# A nanobody against the helices and strands of a DUF4019 protein

An arginine near the end of the target's chain stands out from a strand, offering both a positive charge and a long stem to pack against. The target is a DUF4019 domain-containing protein from an unclassified Pseudoxanthomonas, possibly a single domain of it. All structures and effects on binding described here come from computation, not experiment.

Target sequence: MAAMRFIKAIERGQHGVLWDAASDAIRTSTPRDLFISSLAHRHHVLGRGLGRRWTAVRVDQPVRADRLPGTYALLEFSVSFGEGARHREMVTLRREEQGIWRLAGYGIRAA

Starting nanobody: EVQLVESGGGVVQPGGSLRLSCVASRILSEYDIMAWYRQTPGNQRDWLATILSEGITYYADSVKGRFTVSRDNAKNTVYLQMNSLRPEDTALYYCRDMDFEYWGQGTLVTVSS

Predicted complex (target, then binder):
Amino acid sequence: MAAMRFIKAIERGQHGVLWDAASDAIRTSTPRDLFISSLAHRHHVLGRGLGRRWTAVRVDQPVRADRLPGTYALLEFSVSFGEGARHREMVTLRREEQGIWRLAGYGIRAA
Amino acid sequence: EVQLVESGGGVVQPGGSLRLSCVASRILSEYDIMAWYRQTPGNQRDWLATILSEGITYYADSVKGRFTVSRDNAKNTVYLQMNSLRPEDTALYYCRDMDFEYWGQGTLVTVSS
């Protein structure tokens, strides 16, 4: 599953590789240094996820001024970090021309 | 599901200052990354500033030195202090949770003599 590959890369600190493989949806809306620093910051503060469970998926083709057109998948996971409460971890993927899903977003929320 | 509400926009003369606020409907924490964007008619939204945590901030070149982003997690609020405003700063200003799913409705800033 592509989402788990991206999550594992984030946890391994491979943020530059993630940028190189990210969808144009990220690369056109976010400076590279900000992308890398944001992921590094979250990894530093939160650490490695434990007990991750896939809880939801939504696939749509949004028409929004703030997004590139295309097919998007939003995957949500329930996860804990350290001794803390559960979080909602969200991975957004965009389908590229060859049917390959590339990273288009990553977010974490307290549950 | 998450709501972001911007406020503090208005009309100001060139050289003036405004402080924008963005109140989130959920608890903000140190790992929540928040940003400000602006948009003029017919254009895509332009990134302006991002705050990773208090004291860790990034700015677009066009606003660096004039705008300051800050946050008060106890109030679930992010601020944008805008100084030395120019007519080209006239735009609709948006707060963004860096999860691209969540944007506010925007607050209008007009800089005119």

Numbering runs sequentially along each chain, without an antibody scheme. At the start, that arginine, target R109, forms salt bridges with binder D97 and D99 in CDR3, while CDR2 lies along the helical surface from target L34 to H41. Mutations are always in the binder, and each design is built on and compared with the incumbent, the best design so far.

## CDR2 and the helical surface

What does S53T+Y58T do in CDR2?

Result: The pair is predicted to destabilize the complex, and no reliable pose emerges. Binder S53 only grazes target H41, whereas binder Y58 packs against target L34 and S37 and hydrogen bonds to the latter. Threonine may be too short to replace that ring, although the mutations are not separated here.

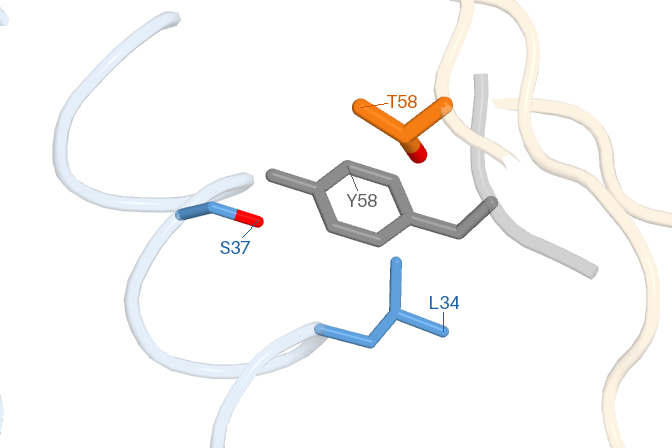
Y58T beside target L34 and S37, with the old side chain gray, the new one orange and target residues blue. Here and below, any dashes link polar atoms that lie close in one sampled model; some don't hold up in repeat predictions, and the text doesn't count them.

How does I56K+Y58M+F100L fare, spanning CDR2 and CDR3?

Result: It is predicted to stabilize the complex and becomes the incumbent. Binder K56 rests on target H41, which isoleucine hardly reached. M58 keeps the packing on target L34 and S37 without tyrosine's hydrogen bond. L100 trades the ring's contacts with target R67, T92, A104 and G105 for packing on M90 and R109 and a backbone hydrogen bond to R67. No single mutation can take the credit.

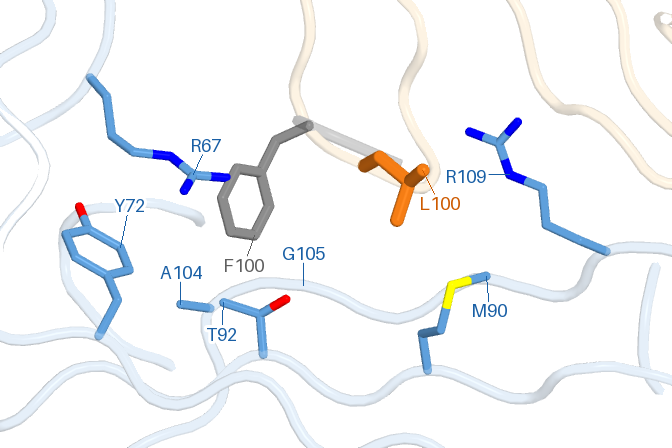
F100L among target R67, M90, T92, A104, G105 and R109.

What happens with S53T alone?

Result: Predicted stability rises, and the mutation is carried forward. Binder residue 53 keeps the backbone hydrogen bond to target H41 that appeared in the previous design, and now also packs against target R42 and V45. Threonine's extra methyl group probably fills a small space there. This also casts suspicion on Y58T in the earlier pair, though the background differs.

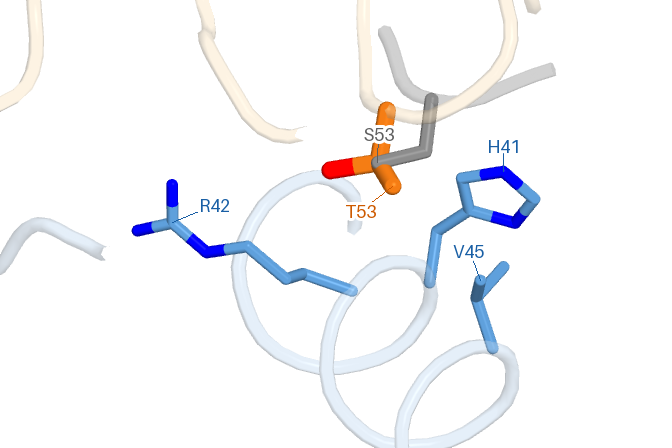
S53T next to target H41, R42 and V45.

## Contacts around target L34, S29 and I108

What follows from T50L+Y102L?

Result: The complex is predicted to be strongly destabilized, with no dependable pose. In the incumbent, T50 of CDR2 packs on target L34 and Y102 of CDR3 on target R64. Leucine might crowd the first site or cover the arginine less well than a flat ring does, but either explanation is a guess.

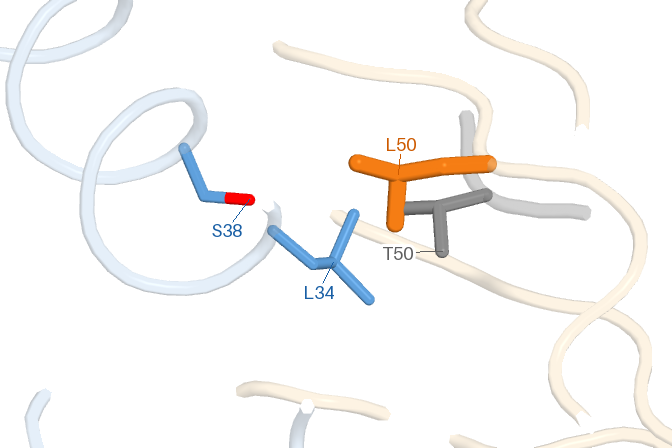
T50L near target L34 and S38.

And R96Y+L100Y, both in CDR3?

Result: A large destabilization is predicted, and the pose shifts. Binder R96 hydrogen bonds to target S29 and T30, while Y96 finds no lasting contact. Binder Y100 still packs on target R109, but exchanges the hydrogen bond to target R67 for one to the backbone of A110. Losing arginine's long, polar reach is a plausible cause.

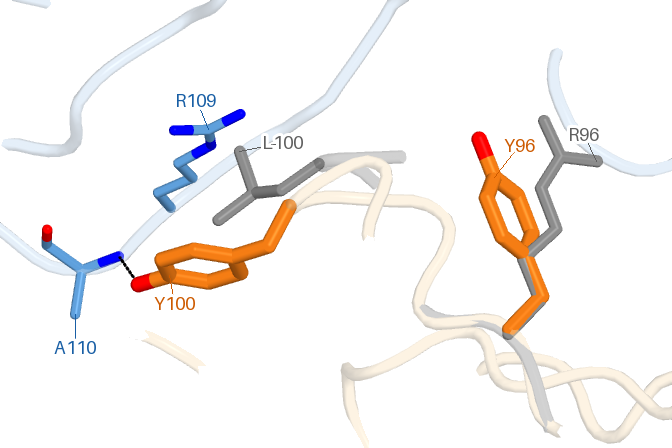
L100Y and R96Y with target R109 and A110, the old binder laid onto the new pose.

What is the effect of Y31D in CDR1?

Result: This mutation is predicted to destabilize the complex. Aspartate retains the backbone hydrogen bond to target R42 but loses the ring's packing on target L46, H87 and I108. Binder T53 also stops packing on target R42 and V45. Despite the arginines nearby, this patch seems to favor nonpolar bulk over negative charge.

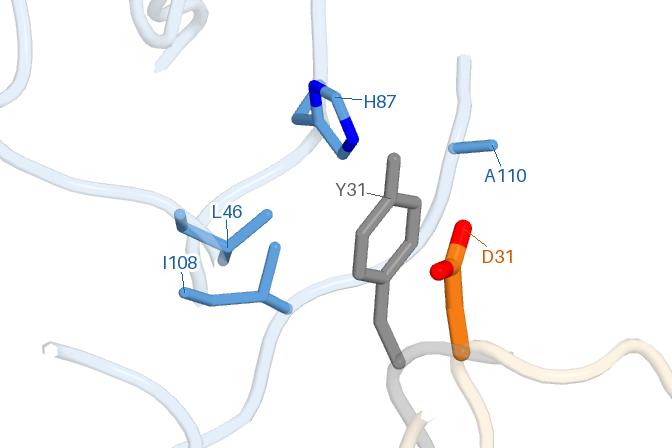
Y31D facing target L46, H87, I108 and A110.

## The surface around target H41 and V45

How does D32Y+T53N+E54I compare?

Result: The combination is predicted to destabilize the complex greatly, and its pose is uncertain. Beforehand, binder D32 in CDR1 just brushes target I108, T53 sits against target H41, R42 and V45, and E54 packs on that same valine. Asparagine lacks threonine's methyl group and tyrosine adds much bulk, but the cause cannot be assigned.

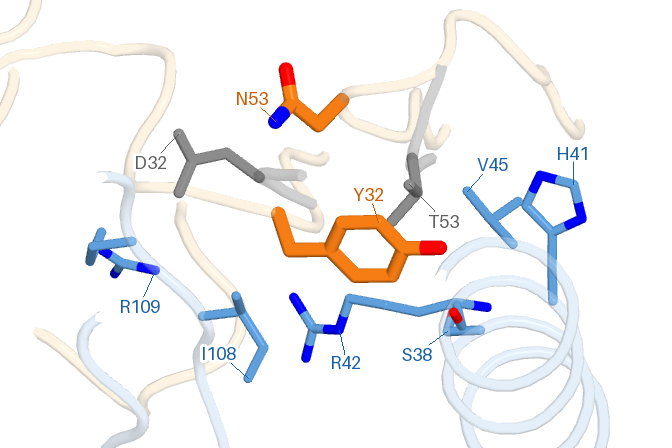
D32Y and T53N near target H41, R42, V45 and I108, the variant laid onto the earlier design's pose.

What about T53H+D97E+M98G?

Result: Here too the prediction is a severe destabilization without a trustworthy pose. Histidine may be too large for binder T53's place beside target R42 and V45. In CDR3, glutamate lengthens the side chain that pairs with target R109, and glycine removes the one packing on target L34. Any of these could contribute.

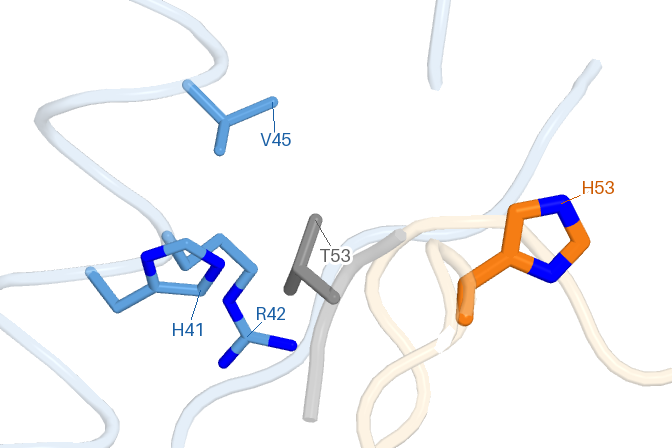
T53H near target H41, R42 and V45, the variant laid onto the earlier design's pose.

What does L52F do in CDR2?

Result: On its own, it is predicted to destabilize the complex sharply. The ring keeps leucine's contacts with target S38 and H41 and adds S37. However, binder T53 loses its packing on target R42 and V45, and binder D99 loses its backbone pairing with target Y106. The larger side chain appears to displace other parts of the interface.

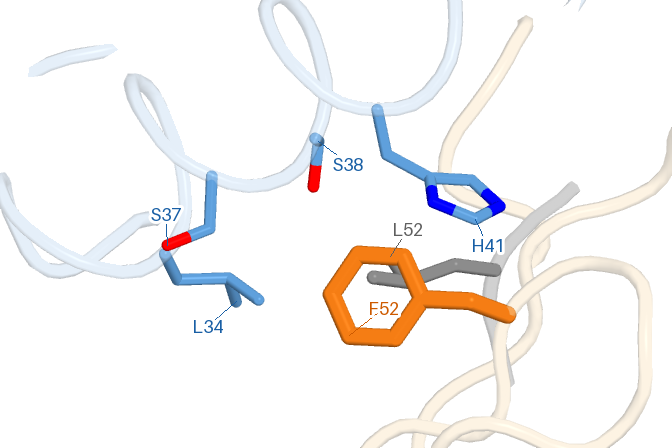
L52F against target L34, S37, S38 and H41.

## CDR3, the strands and the patch at target I26

Where does T53S+L100E+E101F lead?

Result: Predicted stability falls steeply. Binder S53 hydrogen bonds to target H41 but no longer packs on R42 and V45. Binder E100 scarcely meets target R67, M90 or R109 and forms no salt bridge. F101 packs on target I26 and A104 in place of a backbone hydrogen bond to R64, so the combination fares poorly despite some new nonpolar contact.

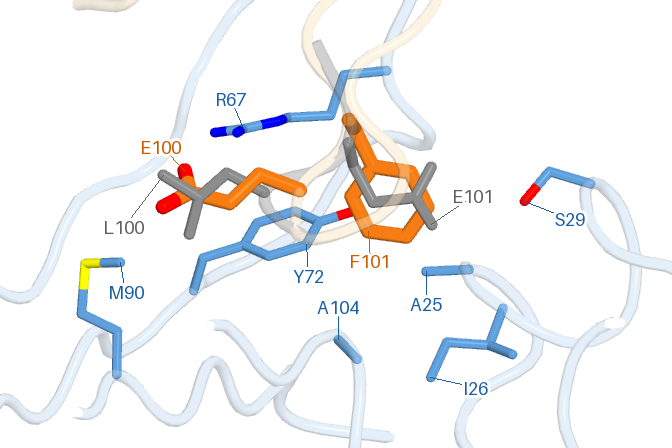
E101F and L100E with target A25, I26, R67, M90 and A104.

What comes of E54M+E101L?

Result: Together they are predicted to stabilize the complex, giving a new incumbent. Binder M54 packs on target V45, as glutamate did. L101 gives up the backbone hydrogen bond to target R64 and settles on A25 and I26. Elsewhere, binder T53 gains a hydrogen bond to target R42, and binder W103 one to target D66. Both mutations put uncharged side chains against nonpolar surface, which may explain their joint benefit.

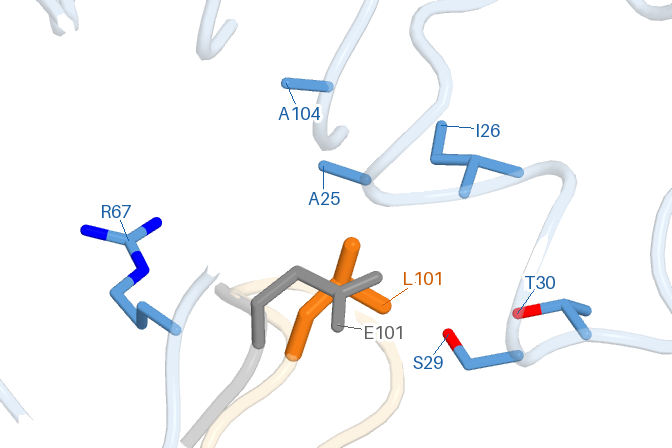
E101L beside target A25, I26, S29 and A104.

What does L100Y do by itself?

Result: Predicted stability is essentially unchanged, so the incumbent stays. Tyrosine packs on target M90 and R109 and hydrogen bonds to R109, but loses leucine's backbone bond to target R67. The exchange seems even, which points toward R96Y as the problem in the earlier pair, albeit on a different background.

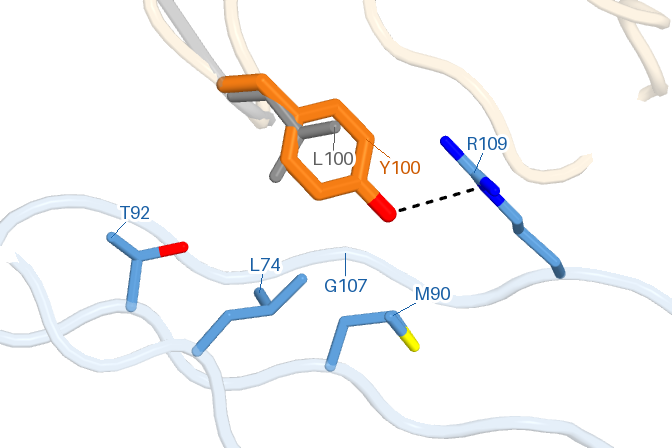
L100Y near target M90, T92 and R109.

How does T53K+R96V+D99N turn out?

Result: The model predicts a major destabilization and cannot place the binder with confidence. Valine cannot make binder R96's side-chain hydrogen bonds to target S29 and T30. Binder D99, which pairs with the backbone of target Y106 and by now forms a salt bridge with target R42, loses its charge. Lysine at 53 brings a positive charge near that same arginine. Their separate costs are unknown.

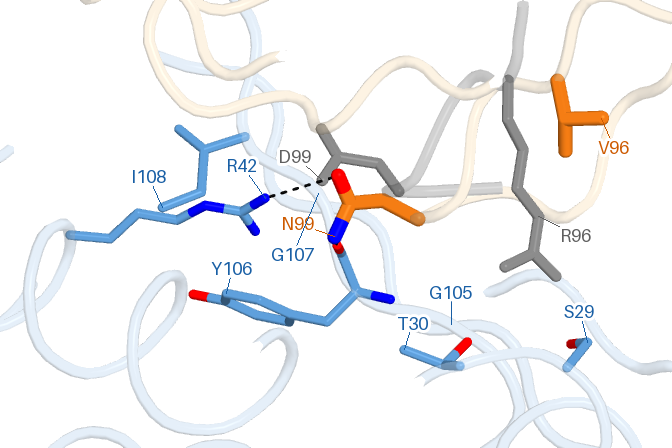
D99N and R96V with target S29, T30, R42, Y106 and G107.

What about L100I?

Result: It leaves predicted stability about level and is not kept. Isoleucine only skims target R67 and R109. The backbone hydrogen bond to target R67 disappears, as does that of binder W103 to target D66. The contacts do not explain why these losses cost so little.

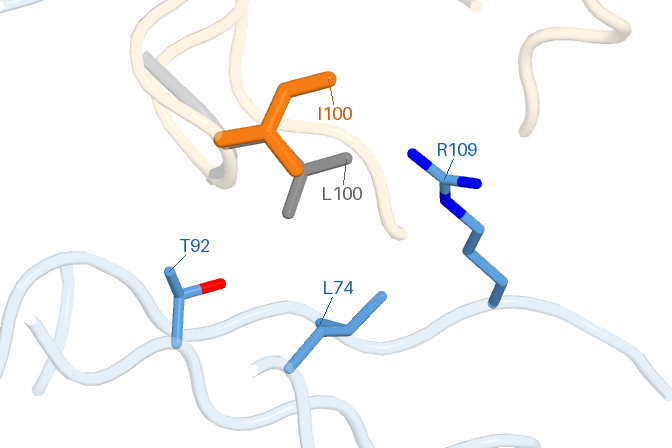
L100I near target L74, T92 and R109.

## The region between target V45 and the strands

What is the outcome of Y31F+L52I+D99L?

Result: The set is predicted to destabilize the complex heavily. Binder F31 preserves tyrosine's packing but loses the hydrogen bonds to target H87 and R42, while I52 keeps leucine's contacts. L99 packs on target M90, Y106 and R109 and bonds through its backbone to T92, giving up the R42 salt bridge and Y106 backbone pairing. Nonpolar contact apparently cannot make up for the lost polar links.

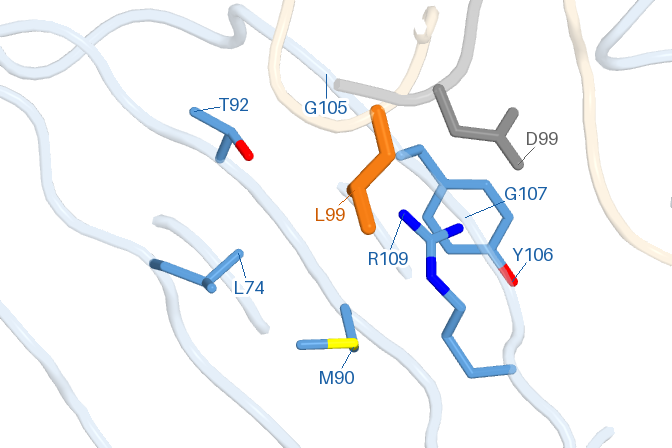
D99L among target M90, T92, Y106, G107 and R109.

What happens with Y31I+T50I+L101M?

Result: Destabilization is the predicted effect. Binder I31 still touches target H87 and I108 but loses L46 and the hydrogen bond to H87. I50 packs on target L34 much as threonine did, and M101 keeps target I26 but not A25. Thinner coverage of these two patches may be responsible.

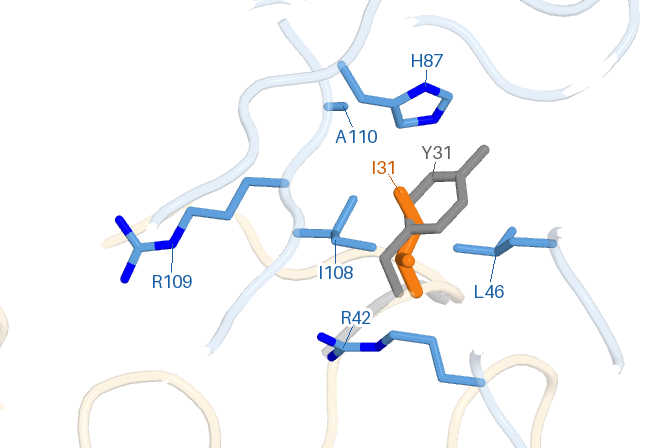
Y31I with target R42, L46, H87 and I108.

How does D99E+L100I behave?

Result: The pair is predicted to destabilize the complex. Binder E99 keeps the backbone pairing with target Y106, but its salt bridge moves from target R42 to R109. I100 retains the backbone bond to target R67, and binder T53 loses contact with target V45. Since L100I alone is neutral, D99E is the likely cause: the shorter aspartate seems to place its charge better.

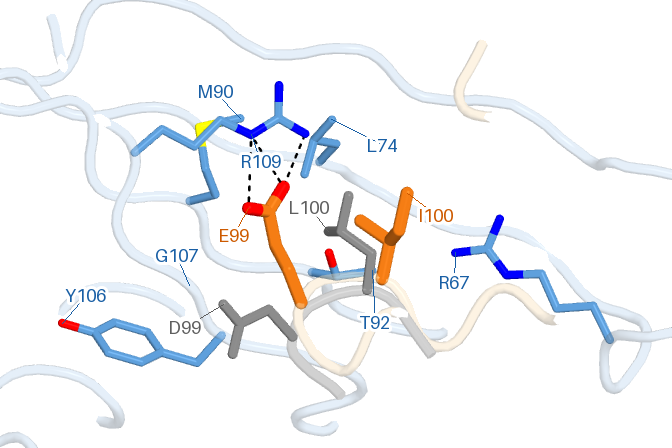
D99E and L100I near target R67, M90, Y106, G107 and R109.

What does M54L do in CDR2?

Result: No appreciable change in stability is predicted, and methionine stays. Both side chains pack on target V45, suggesting that either nonpolar shape serves.

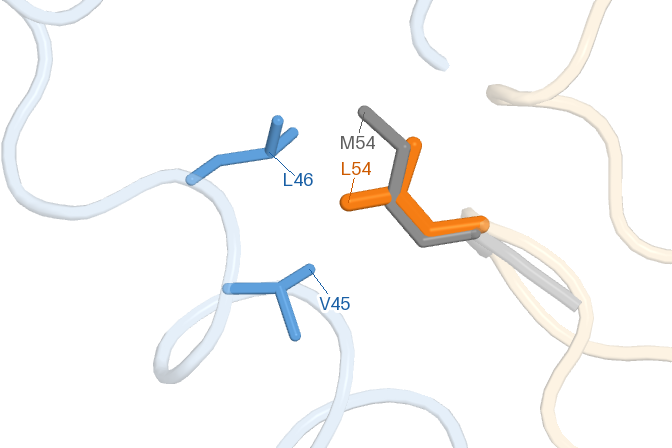
M54L beside target V45 and L46.

## The whole interface

The best design carries S53T+E54M+I56K+Y58M+F100L+E101L. It is predicted to form a far more stable complex than the starting nanobody, and its interface is modelled with confidence.

Final nanobody: EVQLVESGGGVVQPGGSLRLSCVASRILSEYDIMAWYRQTPGNQRDWLATILTMGKTMYADSVKGRFTVSRDNAKNTVYLQMNSLRPEDTALYYCRDMDLLYWGQGTLVTVSS

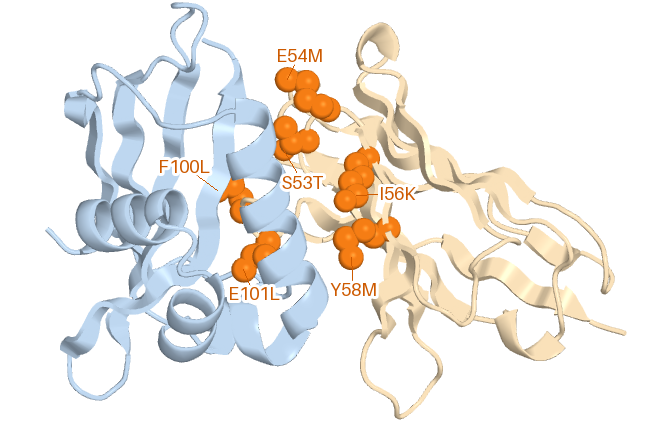
The final complex, with the target pale blue, the binder pale orange and side chains that differ from the start as orange spheres.

Along the helical surface, the predictions favor closely fitted side chains: leucine at binder 52 against target S38 and H41, threonine at 53 beside target R42 and V45, and methionine or leucine at 54. Binder K56, M58 and L101 also suit the target, on H41, L34 and I26 respectively, though each arrives alongside other mutations.

Toward the strands, they favor tyrosine at binder 31, covering target L46, H87 and I108, and aspartate at 99, linking target R42 and Y106. Binder D32 and D97 pair with target R109, and binder R96 holds target S29 and T30, although these roles are never tested singly. Binder position 100 accepts leucine, isoleucine or tyrosine.

The predictions argue against a phenylalanine at binder 52, an aspartate at 31 and a longer acid at 99. Every combination that replaces binder T53 or R96 also fares poorly. Extra contact or charge appears useful only when it leaves the surrounding fit intact.